Substitutions in a minibinder against a human SPX domain

The starting design was a 76-residue minibinder that laid two helices against the SPX domain of human solute carrier family 53 member 1. Every structure and outcome described here was predicted by computation, and none was measured.

Target sequence: KFAEHLSAHITPEWRKQYIQYEAFKDMLYSAQDQAPSVEVTDEDTVKRYFAKFEEKFFQTCEKELAKINTFYSEKLAEAQRRFATLQNELQSSLDAQKESTGVTTLRQRRKPVFHLSHEERVQHRNIKDLKLAFSEFYLSLILLQNYQNLNFTGFRKILKKHDKILETSRGADWRVAHVEVAPFYTCKKINQLISETEAVVTNELEDGDRQKAMKRLRVPPLG

Starting binder sequence: SDADEEEDDDLIRRSLRANQRLHRLLDRVKRAEDPEDGMRKFRALVRGYINFLDGLKAGRDREAVEAFERVLAAVE

Predicted structure:
Amino acid sequence: KFAEHLSAHITPEWRKQYIQYEAFKDMLYSAQDQAPSVEVTDEDTVKRYFAKFEEKFFQTCEKELAKINTFYSEKLAEAQRRFATLQNELQSSLDAQKESTGVTTLRQRRKPVFHLSHEERVQHRNIKDLKLAFSEFYLSLILLQNYQNLNFTGFRKILKKHDKILETSRGADWRVAHVEVAPFYTCKKINQLISETEAVVTNELEDGDRQKAMKRLRVPPLG
Amino acid sequence: SDADEEEDDDLIRRSLRANQRLHRLLDRVKRAEDPEDGMRKFRALVRGYINFLDGLKAGRDREAVEAFERVLAAVE
């Protein structure tokens, strides 16, 4: 069934795993609204207020960064295992096709499905299923790549907002020291996996035709 | 400028919200009683999301976010 096939790689738990940008924004604006005025008190009191707030703010950033790193690592590992599984299934289908026809490099000339033997019909359906599976897998990779991009942008923007409100550069320093060295940001394996998936579909499923492969991956066919 | 910062803040907020909506709607498509309706909605979401990402790469951030929000609303 369509929904069962899709759900293996796109789940509701993703919804809460993105950076909680609004919560950070609320923290910053609340701190700004509640800040003592230098006109009513003194500069040292205002500085101590913001120093205490900053400690809590960066602690919250640490927790959020850890959440994002953990989720990225889990989904990347799942994607790597799924890619290996799909490649094995593809190789098995190619090997079975070779045994059934005796020639894998000479594709059987196109003929209608109703002219195929039982074994050929099973193989035809298996390849069609694999093409769909690779398309759905590709979507999950794009989702994970965008997860990286959105979370990094979210951190960059919220830390910039922190620095504007507090008139400091400590948020930018924190970004360089913590976010820009974090696995979710520095890991390029998702890009490699995307490229490998595009190559497999191009070379193994679409006869070297990259334009056809990319069309399939970007617009899933009707089952 | 302050206007540019306000727009950037709005766009990242809406992008995060749109991604959350996408995950929820993809899960809902899983439960579609009519498989043909489920597939139609899935294709619309995928096409909309790819267009959204293409728009972001082209620097048309506001237009891309707005268009993707319309796709999400239509599937809702």

The binder's first helix began with acidic residues facing target Lys25, Lys157, Lys161 and Lys164, then ran across target Tyr21, Tyr18 and Trp14. Its second helix lay against target Phe2, Leu139, Leu143 and Asn146 and the stretch from Arg218 to Leu222. Each trial altered the template, meaning the best binder so far, and was compared with it.

Trial 1. The binder received leucine in place of His23, which lay against target Trp14, Tyr18 and Leu143 and hydrogen-bonded to Tyr18. The variant was predicted to bind more weakly. Leucine kept Trp14 but otherwise met target Lys1, Phe2 and His5. Its side chain cannot form hydrogen bonds, and losing the link to Tyr18 probably contributed.

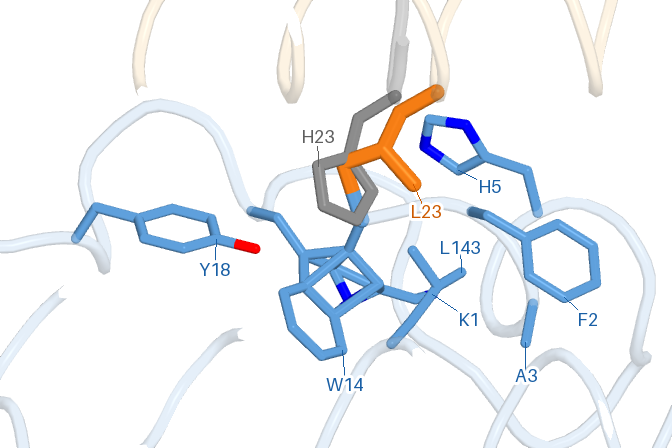
Leucine (orange) in place of His23 (gray), with target residues in blue, including Phe2, Trp14 and Tyr18. Dashes in these pictures mark polar contacts in a single prediction; the discussion ignores those that don't recur across predictions.

Trial 2. This trial combined glutamine in place of Asp9, tryptophan in place of His23 and glutamate in place of Arg24. Asp9 formed salt bridges with target Lys25 and Lys161, His23 bonded to target Tyr18, and Arg24 sat near the similarly charged target Arg15. The calculation strongly disfavored the combination. No reliable binding arrangement emerged, so contacts could not identify the cause.

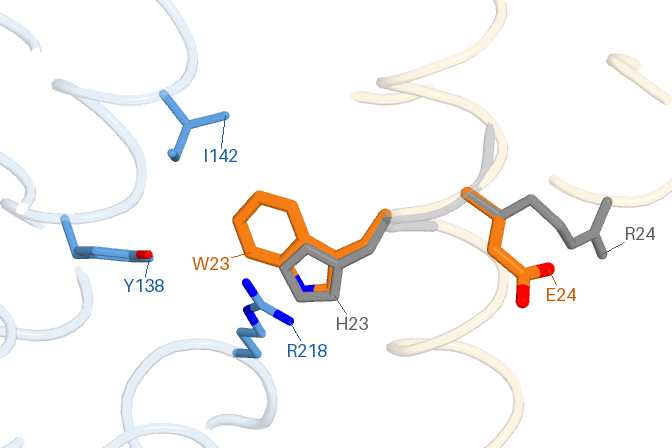
Tryptophan in place of His23 and glutamate in place of Arg24, with the old binder overlaid on the new pose and target Tyr138, Ile142 and Arg218 drawn.

Trial 3. Glutamate was put in place of Asp9, which hydrogen-bonded to target Tyr21 besides pairing with two lysines. Predicted binding was essentially unchanged. Glutamate kept the salt bridges to target Lys25 and Lys161 and still touched Tyr21, though without the hydrogen bond. The flexible lysines apparently accommodated a longer acid. The template kept aspartate.

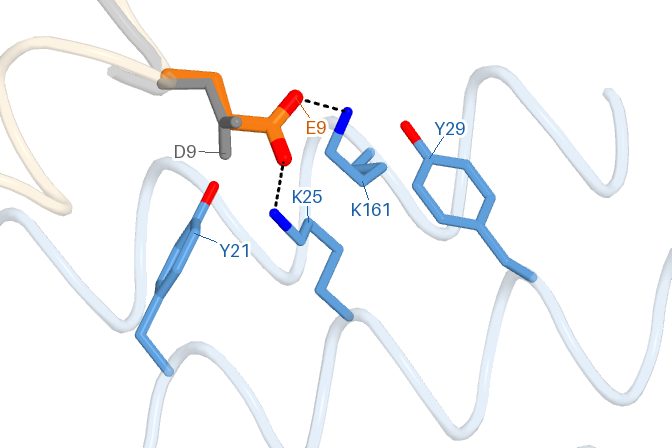
Glutamate in place of Asp9, with target Tyr21, Lys25 and Lys161.

Trial 4. Isoleucine was tried in place of Asn19, which rested on target Tyr18 and Leu150 and hydrogen-bonded to target Asn146. The variant was level with the template by the score and was not kept. Isoleucine preserved both packing contacts, and its nonpolar surface may have offset the lost hydrogen bond.

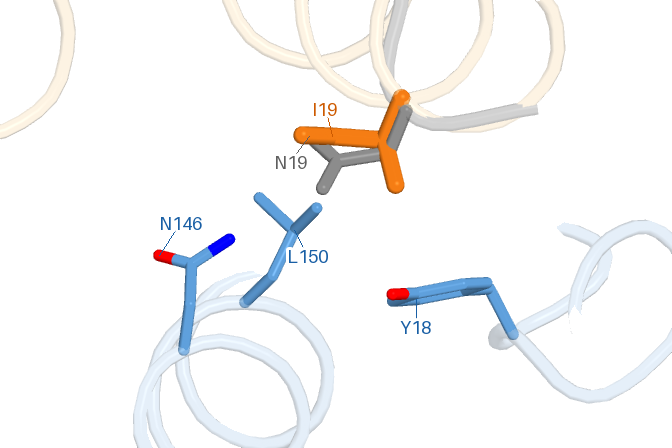
Isoleucine in place of Asn19, with target Tyr18, Asn146 and Leu150.

Trial 5. The substitutions were valine in place of Asp9, methionine in place of Asn19 and glutamate in place of Asp54. On the target, the old residues engaged Lys25 and Lys161, Asn146, and Arg218, respectively. A much weaker binder was expected, and it could not be placed on the target with confidence. Removing the acid between two lysines may have mattered, but that change was not isolated.

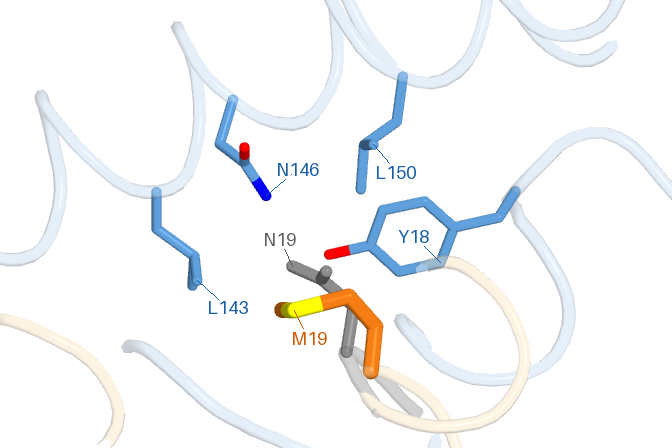
Methionine in place of Asn19, with target Tyr18, Leu143, Asn146 and Leu150.

Trial 6. Tryptophan alone was put in place of His23, the hydrogen-bond partner of target Tyr18. The modelled interface deteriorated. The larger ring reached target Ile10, Thr11 and Arg15 and retained Trp14 and Leu143, but left Tyr18. Wider contact apparently did not compensate for that specific interaction.

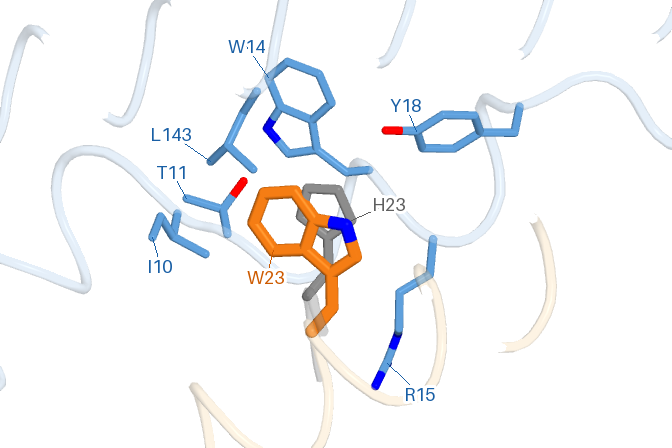
Tryptophan in place of His23, with target Ile10, Trp14, Arg15 and Tyr18.

Trial 7. The binder took aspartate in place of Glu5, glutamate in place of Asp9 and alanine in place of Val29. Glu5 paired with target Lys164, Asp9 bridged target Lys25 and Lys161, and Val29 grazed target Phe2. The result was inferior by the score. Asp5 paired with target Lys160 and Lys164, but Glu9 missed Lys25 and Ala29 had no lasting contact. Since Glu9 alone had been neutral, the cost probably came from the other substitutions or the combination.

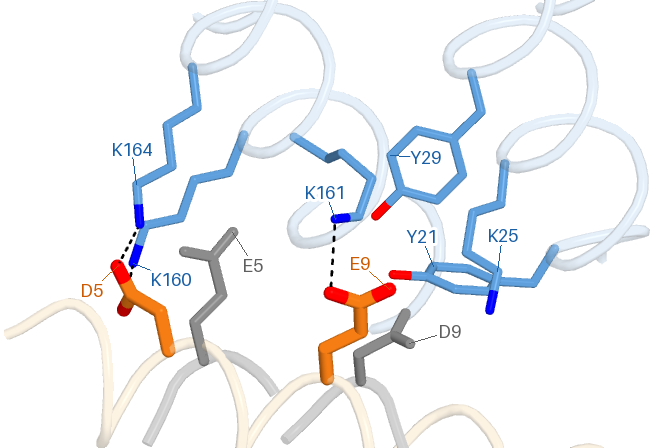
Glutamate in place of Asp9 and aspartate in place of Glu5, with target Lys25, Lys160, Lys161 and Lys164.

Trial 8. Asparagine in place of Lys30 was joined by tryptophan in place of Gly38 and glutamine in place of Asp54. Lys30 touched target Ser7, Gly38 brushed target Phe2, and Asp54 paired with target Arg218. Weaker binding was predicted. Asn30 hydrogen-bonded to target Ala3 and Ser7, and Trp38 met target Phe2 and Leu6. However, the Arg218 salt bridge vanished and binder Gln20 parted from target Arg15, losses that may have outweighed the gains.

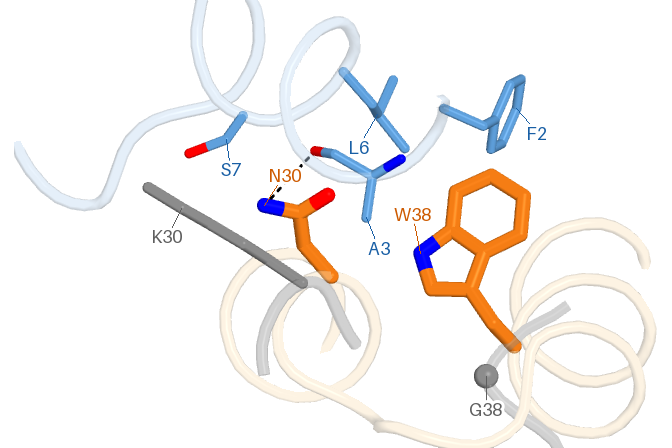
Asparagine in place of Lys30 and tryptophan in place of Gly38, with target Phe2, Ala3, Leu6 and Ser7.

Trial 9. This variant carried glutamine in place of Asp8, isoleucine in place of Gly38 and tryptophan in place of Tyr49. Asp8 paired with target Lys157, Gly38 lay near target Phe2, and Tyr49 touched target Leu143 and bonded to Asn146. It was disfavored by the calculation. Gln8 held Lys157 through a hydrogen bond, Ile38 met target Ala3, and Trp49 lay on target Leu139, Ile142 and Leu143. Giving up the salt bridge and the Asn146 bond possibly cost more than the new packing returned.

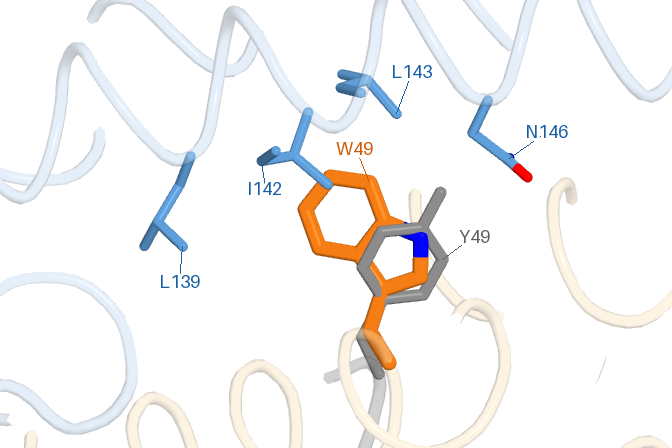
Tryptophan in place of Tyr49, with target Leu139, Ile142, Leu143 and Asn146.

Trial 10. Threonine was tried in place of Asn19, the neighbor of target Tyr18, Asn146 and Leu150. The variant was predicted to bind more tightly and became the template. Threonine touched Tyr18 and Leu150 without bonding to Asn146, just as isoleucine had, so the contacts did not explain its advantage. A small, partly polar side chain may simply have suited this mixed surface.

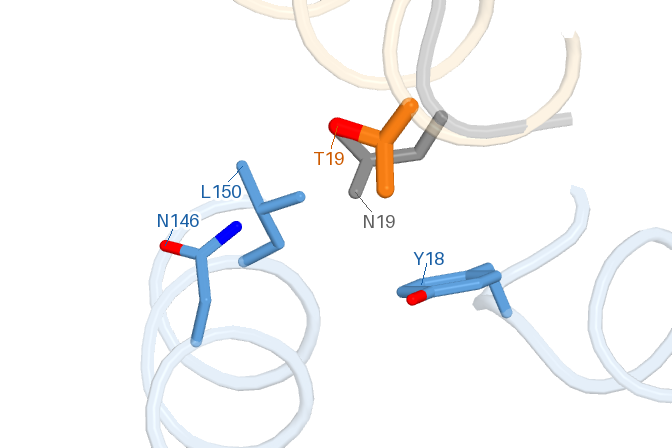
Threonine in place of Asn19, with target Tyr18, Asn146 and Leu150.

Trial 11. Glycine was put in place of His23, which still sat among target Trp14, Tyr18 and Leu143. The modelled interface deteriorated sharply. Gly23 made only glancing contact with target Ile10 and Thr11. Losing both the ring's packing and its hydrogen bond was the likely cause, perhaps compounded by glycine's tendency to destabilize helices.

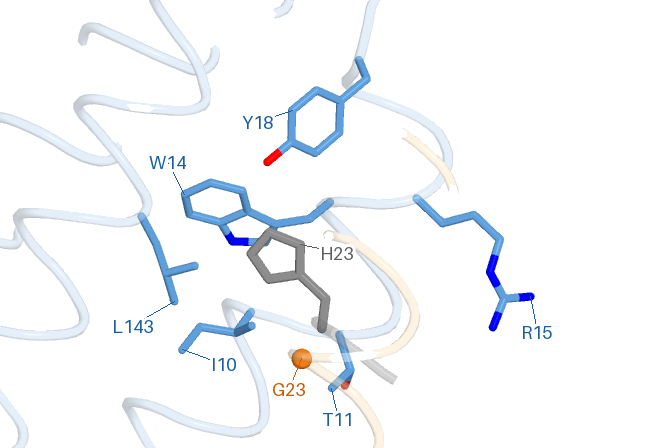
Glycine in place of His23, with target Trp14, Tyr18 and Leu143.

Trial 12. The binder received threonine in place of Arg13, phenylalanine in place of Leu26 and glutamine in place of Tyr49. Arg13 paired with target Glu22, Leu26 lay on target Ile10 and Leu139, and Tyr49 met target Leu143 and Asn146. The calculation showed no clear preference, and the template stood. Thr13 hydrogen-bonded to Glu22, Phe26 kept both neighbors, and Gln49 touched target Leu139, Leu143 and Asn146. Keeping much the same partners probably explained the tolerance.

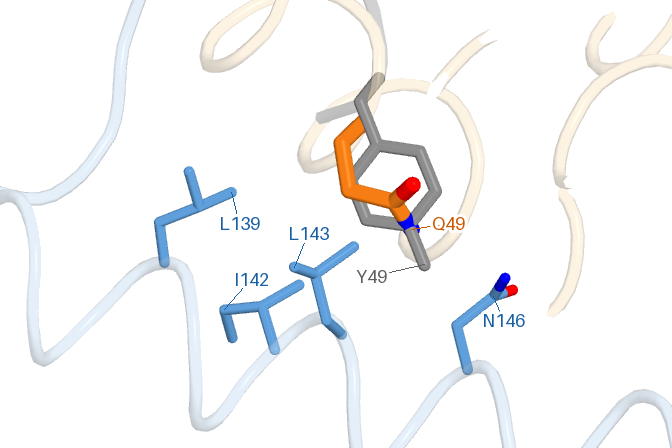
Glutamine in place of Tyr49, with target Leu139, Leu143 and Asn146.

Trial 13. This trial combined phenylalanine in place of Ile12, isoleucine in place of Gln20 and arginine in place of Lys30. Ile12 touched target Tyr21, Thr153 and Lys157, while Gln20 and Lys30 bonded to the target backbone at Arg15 and Ile10, respectively. The variant was expected to be a much stronger binder and became the template. Phe12 added target Leu150 and Gly154, Ile20 lay against target Arg15 and Tyr18, and Arg30 met target Ala3. A helical glycine leaves room for a ring, so broader nonpolar packing was a plausible reason, although no single substitution could be credited.

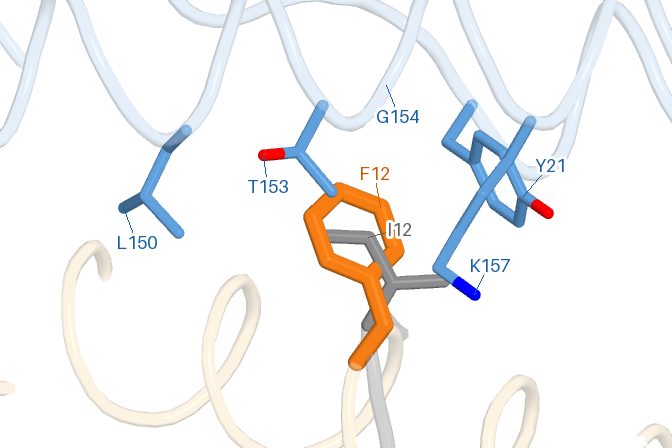
Phenylalanine in place of Ile12, with target Tyr21, Leu150, Thr153, Gly154 and Lys157.

Trial 14. The substitutions were aspartate in place of Arg13, tryptophan in place of His23 and alanine in place of Arg30. Arg13 paired with target Glu22 close to Lys25, His23 bonded to target Tyr18, and Arg30 touched target Ala3. Predicted binding hardly moved, and none was kept. Asp13 formed a salt bridge with Lys25, while Ala30 made only faint contacts. Unlike in trial 6, Trp23 retained the packing and hydrogen bond with Tyr18, which may be why it was tolerated here.

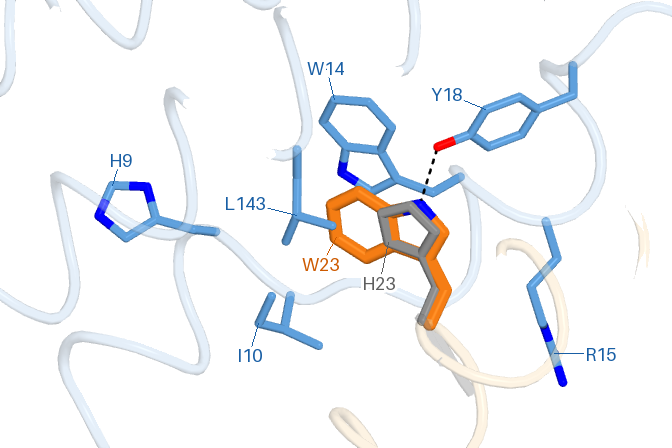
Tryptophan in place of His23, with target Ile10, Trp14, Tyr18 and Leu143.

Trial 15. Tyrosine was put in place of Phe42, which in this template rested on target Leu139 and Pro220. The variant was slightly superior by the score and was carried forward. Tyrosine kept both contacts and also reached target Phe2 and Leu6. Its hydroxyl showed no hydrogen bond to the target, so the small gain probably reflected packing.

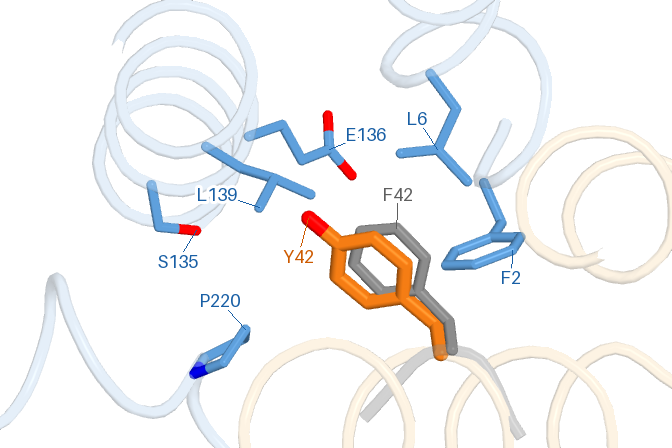
Tyrosine in place of Phe42, with target Phe2, Leu6, Leu139 and Pro220.

Trial 16. Valine was tried in place of Arg30, which now lay along target Ala3, Leu6 and Ser7. The modelled interface was about as good as before, and arginine stayed. Valine touched the same residues and target Phe2, suggesting that this largely nonpolar patch did not require a positive charge.

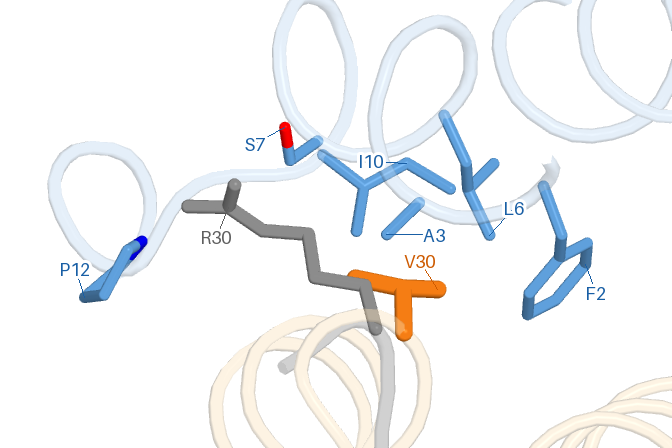
Valine in place of Arg30, with target Phe2, Ala3, Leu6 and Ser7.

Trial 17. The binder took isoleucine in place of Tyr42, whose ring spanned target Phe2, Leu6, Leu139 and Pro220. Similar binding was predicted, and the template was unchanged. Isoleucine touched only target Phe2 and Ala3, while binder Arg30 gained a hydrogen bond to target Ser7. Such adjustments may have compensated for the missing ring.

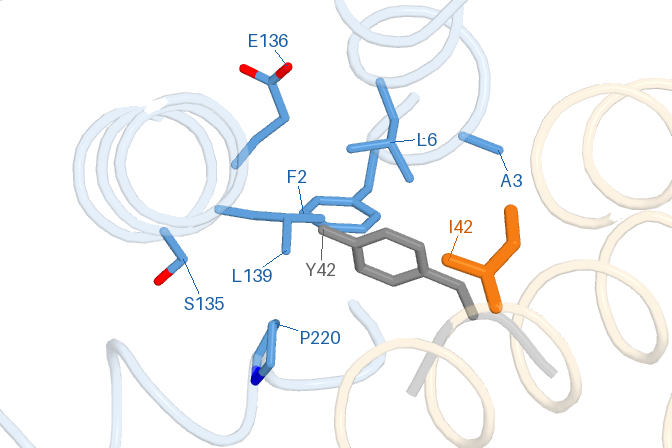
Isoleucine in place of Tyr42, with target Phe2, Ala3, Leu139 and Pro220.

Trial 18. Alanine in place of Leu26 was combined with methionine in place of Arg30 and leucine in place of Tyr42. Leu26 touched target Ile10 and Leu139, and the other two shared target Leu6 among their partners. The calculation disfavored this variant. The binder shifted, bringing Met30 to target Leu132 and Glu136 and Leu42 to target Ser135 and Glu136, while Ala26 scarcely reached Leu139. Shrinking several neighboring side chains together may have unseated this end of the binder.

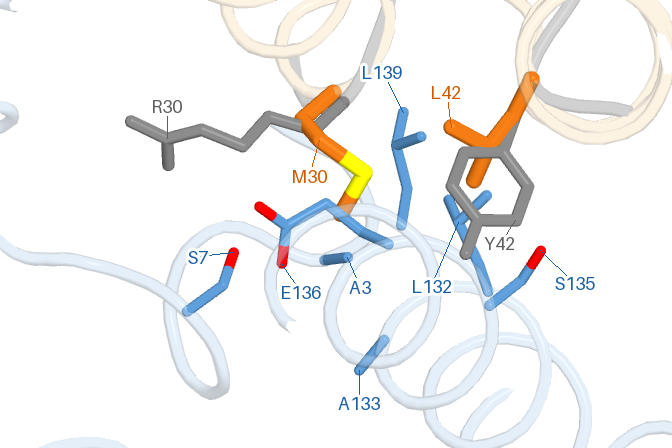
Methionine in place of Arg30 and leucine in place of Tyr42, with the old binder overlaid on the new pose and target Leu132, Ser135 and Glu136 drawn.

Trial 19. This variant carried glutamate in place of Arg30, alanine in place of Val46 and phenylalanine in place of Tyr49. Arg30 lay along target Ala3, Leu6 and Ser7, Val46 touched target Pro220, and Tyr49 bonded to target Asn146. It was comparable by the score and was not adopted. Glu30 met target Ile10, Ala46 met target Leu139, and Phe49 covered target Leu139, Ile142, Leu143 and Asn146. That packing may have balanced the loss of the hydroxyl's bond.

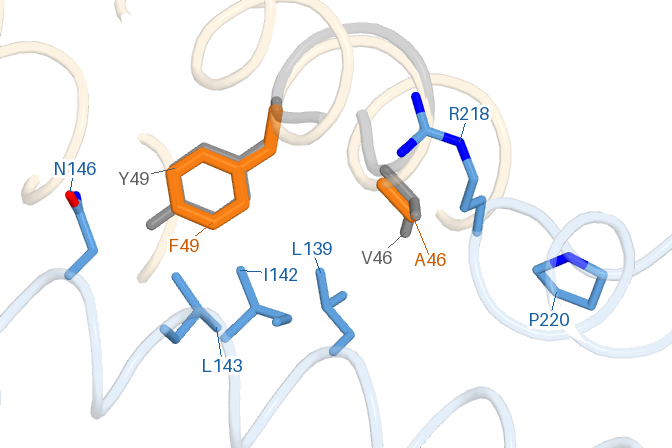
Phenylalanine in place of Tyr49 and alanine in place of Val46, with target Leu139, Ile142, Asn146 and Pro220.

The best design overall came from trial 15 and differed from the start by Phe12, Thr19, Ile20, Arg30 and Tyr42. It was predicted to bind far more tightly than the starting design, with a confidently modelled interface.

Final binder sequence: SDADEEEDDDLFRRSLRATIRLHRLLDRVRRAEDPEDGMRKYRALVRGYINFLDGLKAGRDREAVEAFERVLAAVE

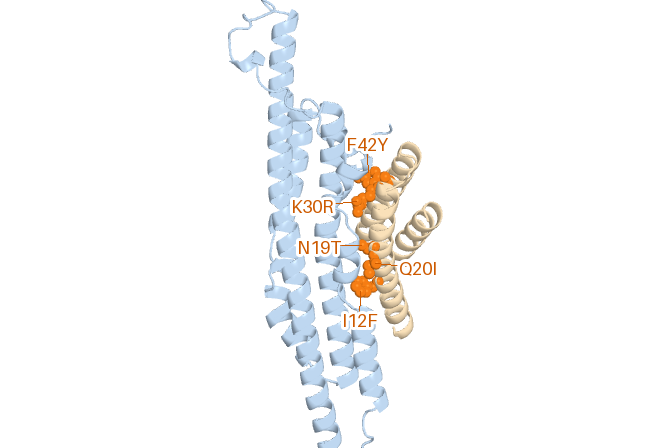
The final complex, with the target pale blue, the binder pale orange and side chains that differ from the start as orange spheres.

The predictions favored a first helix fitted closely around target Tyr18, Tyr21 and Leu150. Binder position 23 did best with a ring that both packed against and hydrogen-bonded to Tyr18, as histidine did in every template and tryptophan did in only one setting. Threonine was preferred at position 19, and the largest gain came with Phe12, Ile20 and Arg30 as a group. Tyrosine held a slight edge over phenylalanine at position 42, although isoleucine also served, and positions 13, 30 and 49 accepted varied side chains in some combinations.

The favored designs also kept acids at binder positions 8, 9 and 54, facing the target's lysines and Arg218, and a large nonpolar residue at position 26, although these features were removed only alongside other substitutions. The predictions argued against leucine or glycine at position 23 and, less directly, against giving up salt bridges while adding bulk at position 38, or shrinking positions 26, 30 and 42 together.